# Fitting an Antibody to a Tryptophan Loop of RecO

A tryptophan, followed by a glycine in a loop, marks the binding site on the target, a RecO N-terminal domain-containing protein from Nitrospinaceae. The binder is an antibody Fv, with heavy and light chains each numbered sequentially. All structures and binding effects described here are computed rather than measured.

Target sequence: MALYKTRAIVLKSINLSESDRLVTFLTENSGKIKCVAKGARKVKNQFWGSLEPMSQVNLIYFGKENQNLYRLNQADIIDSSQLSAKILKKFIKEYIFWS

Starting binder: VH: QVQLTESGPGLVAPSQSLSITCTVSGFSLSMKYVHWVRQPPGKGLEWLVVIDGVGERAYNSALKSRLSISKDNSKSQVFLKMNSLQTDDTAMYYCARSFTMDYWGQGTTLTVSS VL: DIELTQSPATLSVTPGDSVSLSCRASQSVDNKLHWYQQKSHESPRLLIKYATMLQSGIPSRFSGSGSGTDFTLSINSVETEDFGMYFCQQSNSNDFTFGGGTKLEIK

Predicted structure:
């Protein structure tokens, strides 16, 4: 079990349970990952606004290496200037694919 | 490419109810917040309500008892309803996209008058 | 409920001047403070999000600073198209409160 830190773009956010969300991120370093965002369906939660698709964030997430589903610890909004051109191009391809 | 367009009745009598529609294009309602914001003539902006991509809602606490919001993702439409209209509900009504309101409609005027 | 107080209410300037508009929150809103411009007969337009982040398509003469309770929108060398209303708005609570606005007008 480890904590991982990366920059990412939110691809998708859906309901997982009564209070939680399942969030898919495109990360700079580890490709696409899925996280459980505990309590993220509640109005005013620690992720309030930052999990909207297309949001650019610093992530901290928890789990085993190559796990199918991680736990989201932190997602803080960042300026688009902090992301590489490669991740932005990958995001455009993934966005078209999802839509 | 992103567009929001408000449509409503224009003129309504006091005590009646308002229904306004925001029609969107260039994005999916399943992915983005949509807010309603109003502006009385010559006055500032007043936030009313938001619905997020998964259907969770938050309301202006002073107006909550009179407001409802819903949407139809397949029609790309968001609906605002407001009950018990009074003359001080006369305003321009806007819808706006995203948590940070990055795109706005042109607005629709509501006049509440007898 | 979080109140946002904008000052001054009206600011009269000549094109080319540099100006600062203030927004003060009644309690901390962290960095969750956003700035909008509204020109006469137009819809609001997002300028700055999260206190300091310039929105795509907004001229670089606009900048934002501050955190917590005190926030500033700065316009370096005001242009004629910049005249209008400026609103701050917070997203740190369930009410997405707007400030009362500052009118930027030609001297």
């Amino acid at each position: 079990m480890a904590l991982y830190k990366t920059r990412a773009i939110v691809l998708k956010s859906i309901n997982l349970s009564e209070s939680d969300r399942l969030v898919t991120f495109l990360t700079e370093n580890s490709g696409k990952i899925k996280c459980v965002a505990k309590g993220a369906r509640k109005v005013k939660n620690q992720f309030w606004g930052s999990l909207e698709p297309m949001s650019q964030v610093n992530l901290i997430y928890f789990g085993k290496e190559n796990q199918n589903l991680y736990r989201l610890n932190q997602a803080d909004i960042i300026d688009s200037s902090q992301l590489s051109a490669k991740i932005l191009k990958k995001f455009i391809k993934e966005y078209i694919f999802w839509s | 490419q992103v567009q929001l367009t408000e449509s409503g009745p224009g003129l309504v009598a006091p005590s009646q109810s308002l229904s306004i529609t925001c029609t969107v294009s260039g994005f999916s309602l399943s992915m983005k917040y949509v807010h309603w914001v109003r502006q009385p003539p010559g006055k500032g902006l007043e936030w009313l309500v938001v619905i997020d991509g998964v259907g969770e809602r938050a309301y202006n606490s002073a107006l909550k008892s009179r407001l409802s919001i819903s949407k139809d993702n397949s029609k790309s439409q968001v609906f605002l309803k407001m009950n018990s209209l009074q003359t001080d509900d006369t305003a321009m009504y806007y819808c706006a996209r995203s948590f940070t309101m990055d795109y706005w409609g042109q607005g629709t005027t509501l006049t509440v008058s007898s | 409920d979080i109140e946002l107080t904008q000052s001054p209410a009206t600011l009269s300037v000549t094109p080319g001047d540099s100006v600062s508009l203030s927004c003060r929150a009644s309690q901390s809103v962290d960095n969750k403070l956003h700035w909008y411009q509204q020109k006469s007969h137009e819809s609001p337009r997002l300028l700055i999000k999260y206190a300091t982040m310039l929105q795509s398509g907004i001229p670089s003469r606009f900048s934002g600073s501050g955190s917590g309770t005190d926030f500033t929108l700065s316009i370096n060398s005001v242009e004629t198209e910049d005249f209008g209303m400026y609103f701050c708005q917070q997203s740190n609570s369930n009410d997405f409160t707007f400030g009362g606005g500052t009118k930027l007008e030609i001297k």

At the outset, target Trp48 lies against heavy Tyr33, heavy Phe99 and light Phe96. Nearby, target Glu52 accepts backbone hydrogen bonds from the heavy chain, while target Arg21 and Arg41 form salt bridges with heavy Asp52 and Glu56. Each candidate is built on the current lead, the best design so far, and compared with it.

## The heavy-chain loops and their light-chain neighbors

The first candidate carries heavy F99Y. Phe99, in CDR-H3, rests against target Trp48 and Gly49 and hydrogen-bonds through its backbone to target Glu52. With this substitution, the binder should bind less tightly than the current lead. Tyrosine keeps those contacts, and heavy Tyr33 and Ala58 gain some at the same loop, while light Ser91 loses its backbone hydrogen bond to target Trp48. The contacts do not explain the decline, though the added hydroxyl may be awkward to accommodate.

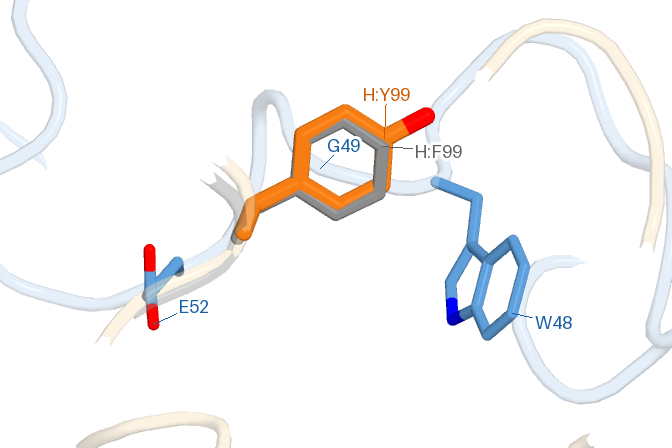
Heavy F99Y beside target Trp48, Gly49 and Glu52, with the old side chain gray, the new one orange and target residues blue. These views use one predicted model apiece and draw its polar contacts as dashes; the text goes by what most predictions agree on, which may be fewer bonds.

Heavy Y33W and F99L come next, with light S93R. Both heavy-chain rings contact target Trp48 and Glu52, whereas light Ser93 only grazes the tryptophan. Applied together, the substitutions are predicted to be highly detrimental. No reliable binding arrangement emerges; resizing both rings at once may spoil their fit around the loop.

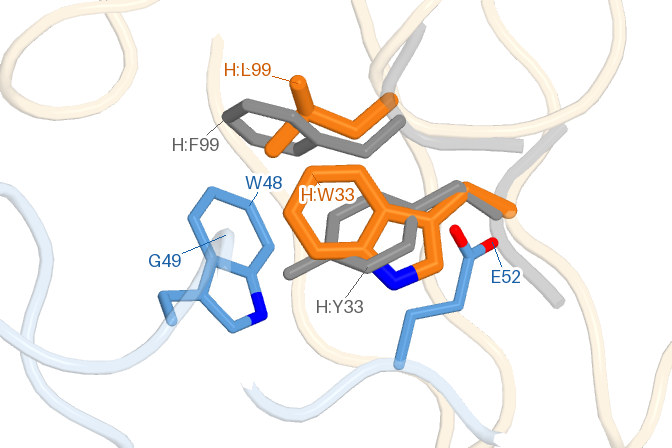
Heavy Y33W and F99L with target Trp48, Gly49 and Glu52.

Another candidate combines heavy V54M, A58I and S98K. Val54 sits against target Ile14 and Asn15, while Ala58 and Ser98 just reach target Val43 and Glu52, respectively. Against the current lead, predicted binding is much weaker. The model cannot place this antibody with confidence. All three side chains grow, so crowding is plausible, but its source is unknown.

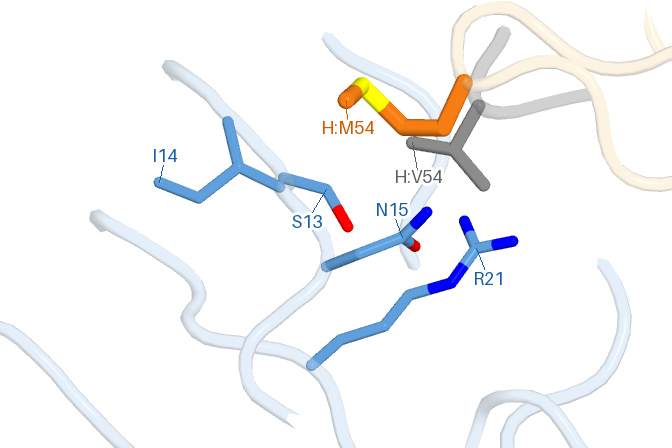
Heavy V54M near target Ser13, Ile14, Asn15 and Arg21.

Heavy K32R and Y33D are tried with light N94W. Heavy Lys32 lies along target Glu52 and bonds to the backbone of target Pro53, heavy Tyr33 contacts target Trp48 and Glu52, and light Asn94 meets target Val43. This candidate should bind far less tightly than the current lead. Its position is uncertain, but replacing a ring with a carboxylate beside target Glu52 could both remove packing and introduce repulsion.

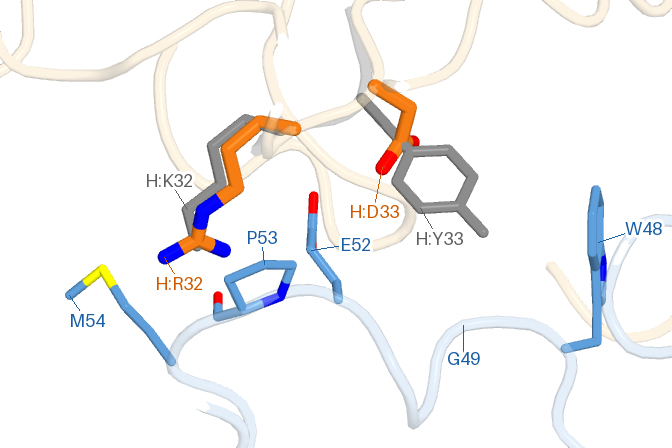
Heavy K32R and Y33D, overlaid on the earlier design's pose, near target Trp48, Glu52 and Pro53.

The next pair is heavy S98L and light Y50N. Heavy Ser98 skims target Glu52, and light Tyr50 leans on target Ile77. The pair is predicted to harm binding severely, and no dependable complex results. Both changes may be mismatches, putting a hydrocarbon near an acid and a small polar group near a hydrocarbon.

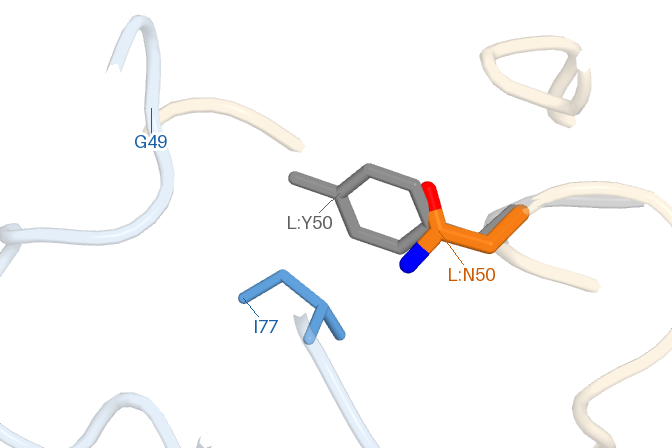
Light Y50N, overlaid on the earlier design's pose, with target Gly49 and Ile77.

## Around the target's Trp48

Light F96I alters a single CDR-L3 residue, whose ring presses on target Trp48. Compared with the current lead, predicted binding is much stronger, and this candidate becomes the lead. Isoleucine itself hardly reaches the tryptophan, but heavy Ala58 and light Asn94 now pack against it. The smaller side chain probably lets the indole settle more comfortably between the chains. Less direct contact at one position can thus accompany a better overall fit.

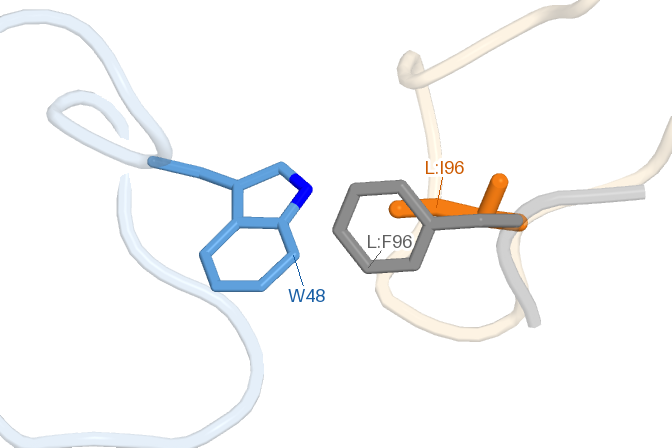
Light F96I beside target Trp48.

With light Ile96 in place, heavy F99M is paired with light S93F. Heavy Phe99 still covers target Trp48 and Gly49, and the light Ser93 backbone now hydrogen-bonds to that tryptophan. The candidate should bind much less tightly than the current lead. It has no trustworthy pose. Flexible methionine may be a poor stand-in for a flat ring, although the added light-chain bulk could also be responsible.

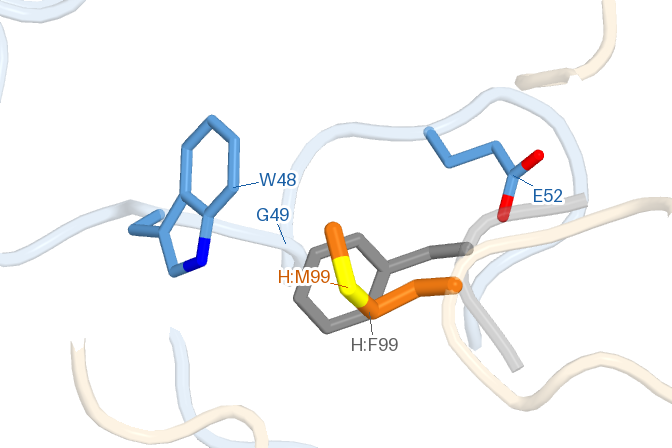
Heavy F99M with target Trp48, Gly49 and Glu52.

Heavy K32R and F99Y return, now with light Y50W. Heavy Lys32 contacts target Glu52 and Pro53, heavy Phe99 the tryptophan loop, and light Tyr50 target Ile77. This combination is predicted to be detrimental. Heavy Arg32 trades the lysine's partners for target Met54, and light Trp50 additionally reaches target Gly49. Heavy Tyr99 keeps the old contacts and heavy Tyr33 bonds to the backbone of target Trp48, but light Ser91 and Asn94 release that residue. The result agrees with F99Y alone, without clearing the other substitutions.

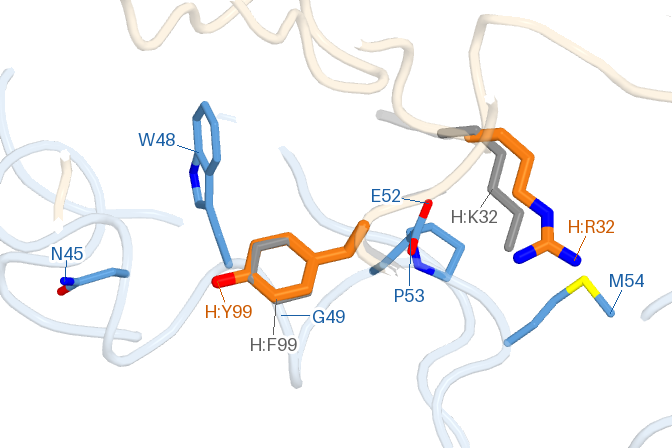
Heavy F99Y and K32R near target Trp48, Gly49, Glu52, Pro53 and Met54.

## CDR-H2 and the rim of the tryptophan site

Heavy V54L and light N94P act on separate patches. Heavy Val54 touches target Ile14 and Asn15, and light Asn94 touches target Val43 and Trp48. Relative to the current lead, the pair gives stronger predicted binding, and both are carried forward. Leucine extends its reach to target Ser13 and Arg21, while proline sits against target Val43 and Lys44. Heavy Tyr33 gains packing and a hydrogen bond at target Gly49, heavy Glu56 lies closer against target Arg41, and light Ser91 loses its bond to target Trp48. Fuller coverage of the strand or a stiffer CDR-L3 could explain the gain.

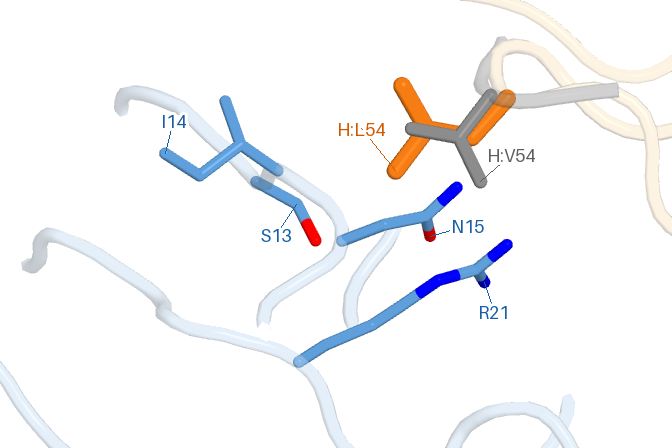
Heavy V54L against target Ser13, Ile14, Asn15 and Arg21.

The following candidate has heavy D52W and F99L, replacing the acid paired with target Arg21 and the ring on target Trp48 and Gly49. It should bind far less tightly than the current lead. The salt bridge disappears, and heavy Leu54 loses target Ser13, Ile14 and Arg21. Heavy Leu99 still packs on the loop but lacks the backbone bond to target Glu52. These losses apparently outweigh new contacts, including a hydrogen bond from heavy Glu56 to target Asn15.

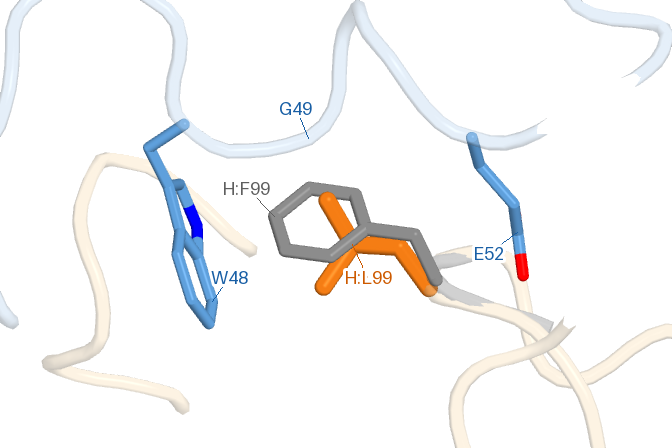
Heavy F99L with target Trp48, Gly49 and Glu52.

Heavy Y33P and F99W are combined with light S93W. Both original heavy-chain rings engage target Trp48, Gly49 and Glu52, while light Ser93 is again only in slight contact with the tryptophan. The predicted effect is strongly detrimental. Heavy Trp99 preserves the old contacts and light Trp93 adds little, but heavy Pro33 retains only packing on target Glu52. Proline has neither a hydroxyl nor a backbone NH to donate, making the lost hydrogen bonds a likely cause.

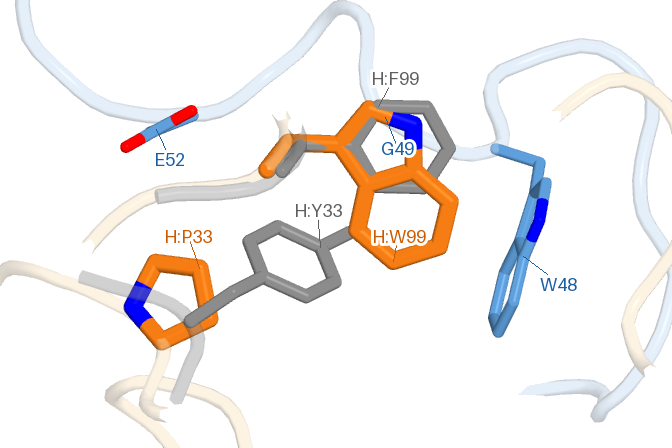
Heavy F99W and Y33P with target Trp48, Gly49 and Glu52.

Heavy V50Y is tested with light S91K and P94Y. Heavy Val50 and light Ser91 brush target Trp48, and light Pro94 rests on target Val43 and Lys44. Predicted binding is weaker than for the current lead. Heavy Tyr50 both packs on and hydrogen-bonds to the tryptophan, while light Lys91 stays marginal. However, light Tyr94 keeps only target Val43, and heavy Tyr33 loses its bond to target Gly49. Extra bulk here may displace existing interactions.

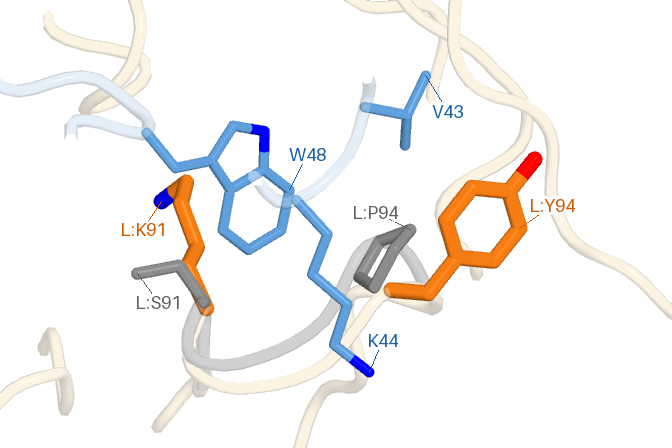
Light P94Y and S91K near target Val43, Lys44 and Trp48.

## The charged patches

One candidate joins heavy L54R and F99Y with light S93G. Heavy Leu54 spans target Ser13 to Asn15 and Arg21, heavy Phe99 covers the tryptophan loop, and light Ser93 grazes it. This binder should bind much less tightly than the current lead. Its placement is unresolved. An arginine near target Arg21 and Arg41 may be repelled, compounding the cost already seen for F99Y.

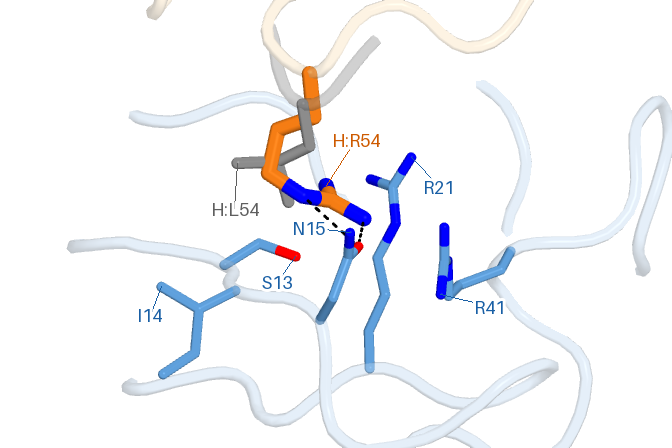
Heavy L54R near target Ser13, Ile14, Asn15, Arg21 and Arg41.

Heavy K32R appears again, alongside heavy E56D and S98R. Lys32 contacts target Glu52 and Pro53, Glu56 pairs with target Arg41, and Ser98 scarcely reaches target Glu52. Together they are predicted to be beneficial, and the candidate becomes the lead. Both new arginines form salt bridges with target Glu52, and heavy Arg32 keeps the bond to the Pro53 backbone. The shorter heavy Asp56 bridges target Arg21 as well as Arg41. Better charge matching probably accounts for the gain, although no substitution is isolated, and K32R also appeared in candidates that fared worse.

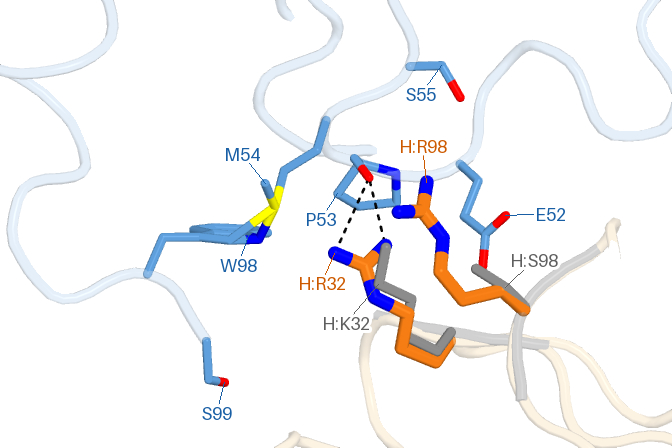
Heavy K32R and S98R near target Glu52, Pro53 and Met54.

## The edges of the interface

Heavy F27Y is accompanied by light Y50L and S91F. Heavy Phe27 just reaches target Ser99, light Tyr50 lies on target Ile77, and light Ser91 skims target Trp48. Against the current lead, predicted binding is weaker. Heavy Tyr27 makes no lasting contact, light Leu50 still meets target Ile77, and light Phe91 remains peripheral, while heavy Arg32 adds packing on target Glu52. These small shifts offer no clear explanation.

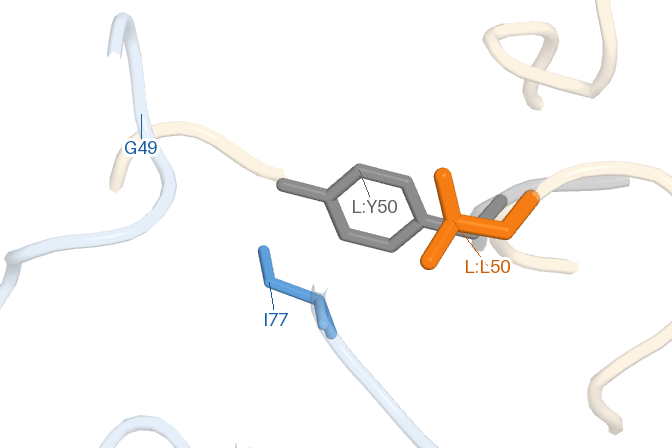
Light Y50L with target Gly49 and Ile77.

Heavy G26N and S28Q lie in CDR-H1, where Gly26 grazes target Ser99 and Ser28 has no consistent partner. This candidate should bind about as tightly as the current lead, which is retained. Neither new side chain engages the target steadily, presumably because both lie outside the interface.

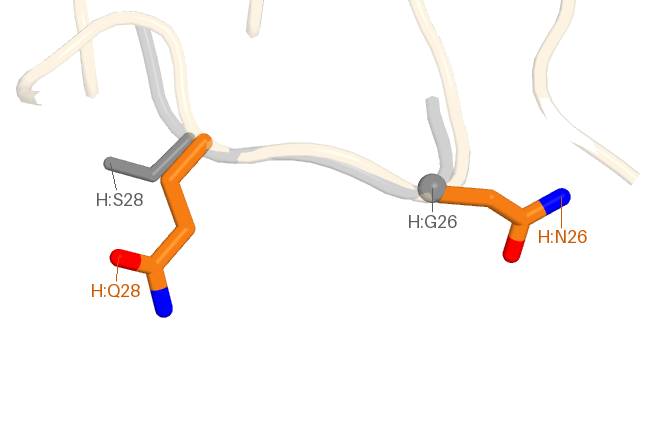
Heavy G26N and S28Q, with no target residue close enough to be drawn.

## The assembled interface

The best design carries heavy K32R, V54L, E56D and S98R with light N94P and F96I. Its interface is modelled with confidence, and its predicted binding is far stronger than that of the starting antibody.

Final binder: VH: QVQLTESGPGLVAPSQSLSITCTVSGFSLSMRYVHWVRQPPGKGLEWLVVIDGLGDRAYNSALKSRLSISKDNSKSQVFLKMNSLQTDDTAMYYCARRFTMDYWGQGTTLTVSS VL: DIELTQSPATLSVTPGDSVSLSCRASQSVDNKLHWYQQKSHESPRLLIKYATMLQSGIPSRFSGSGSGTDFTLSINSVETEDFGMYFCQQSNSPDITFGGGTKLEIK

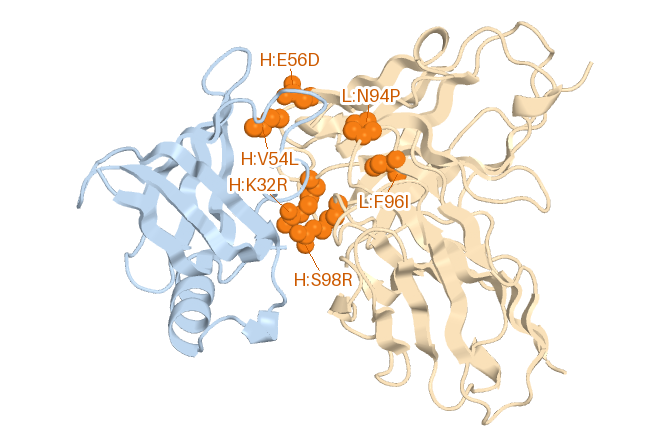
The final complex, with the target pale blue, the binder pale orange and side chains that differ from the start as orange spheres.

The predictions favor a snug but uncrowded seat for target Trp48, formed by heavy Phe99 and Ala58 with light Pro94 and Ile96. Evidence is most direct for isoleucine over phenylalanine at light 96 and phenylalanine over tyrosine at heavy 99. Heavy Tyr33 supplies a ring and hydrogen bonds for target Gly49 and Glu52.

Around this center, they favor complementary charges: arginines at heavy 32 and 98 for target Glu52, and aspartates at heavy 52 and 56 for target Arg21 and Arg41. Nonpolar packing completes the site, with heavy Leu54 on the target's Ile14 strand, heavy Met31 on target Pro53 and Trp98, and light Tyr50 and Met53 on target Ile77.

The predictions discourage replacing heavy Tyr33, Asp52 or Phe99, placing like charges together, and adding bulk around the tryptophan, although most of these warnings rest on combined substitutions.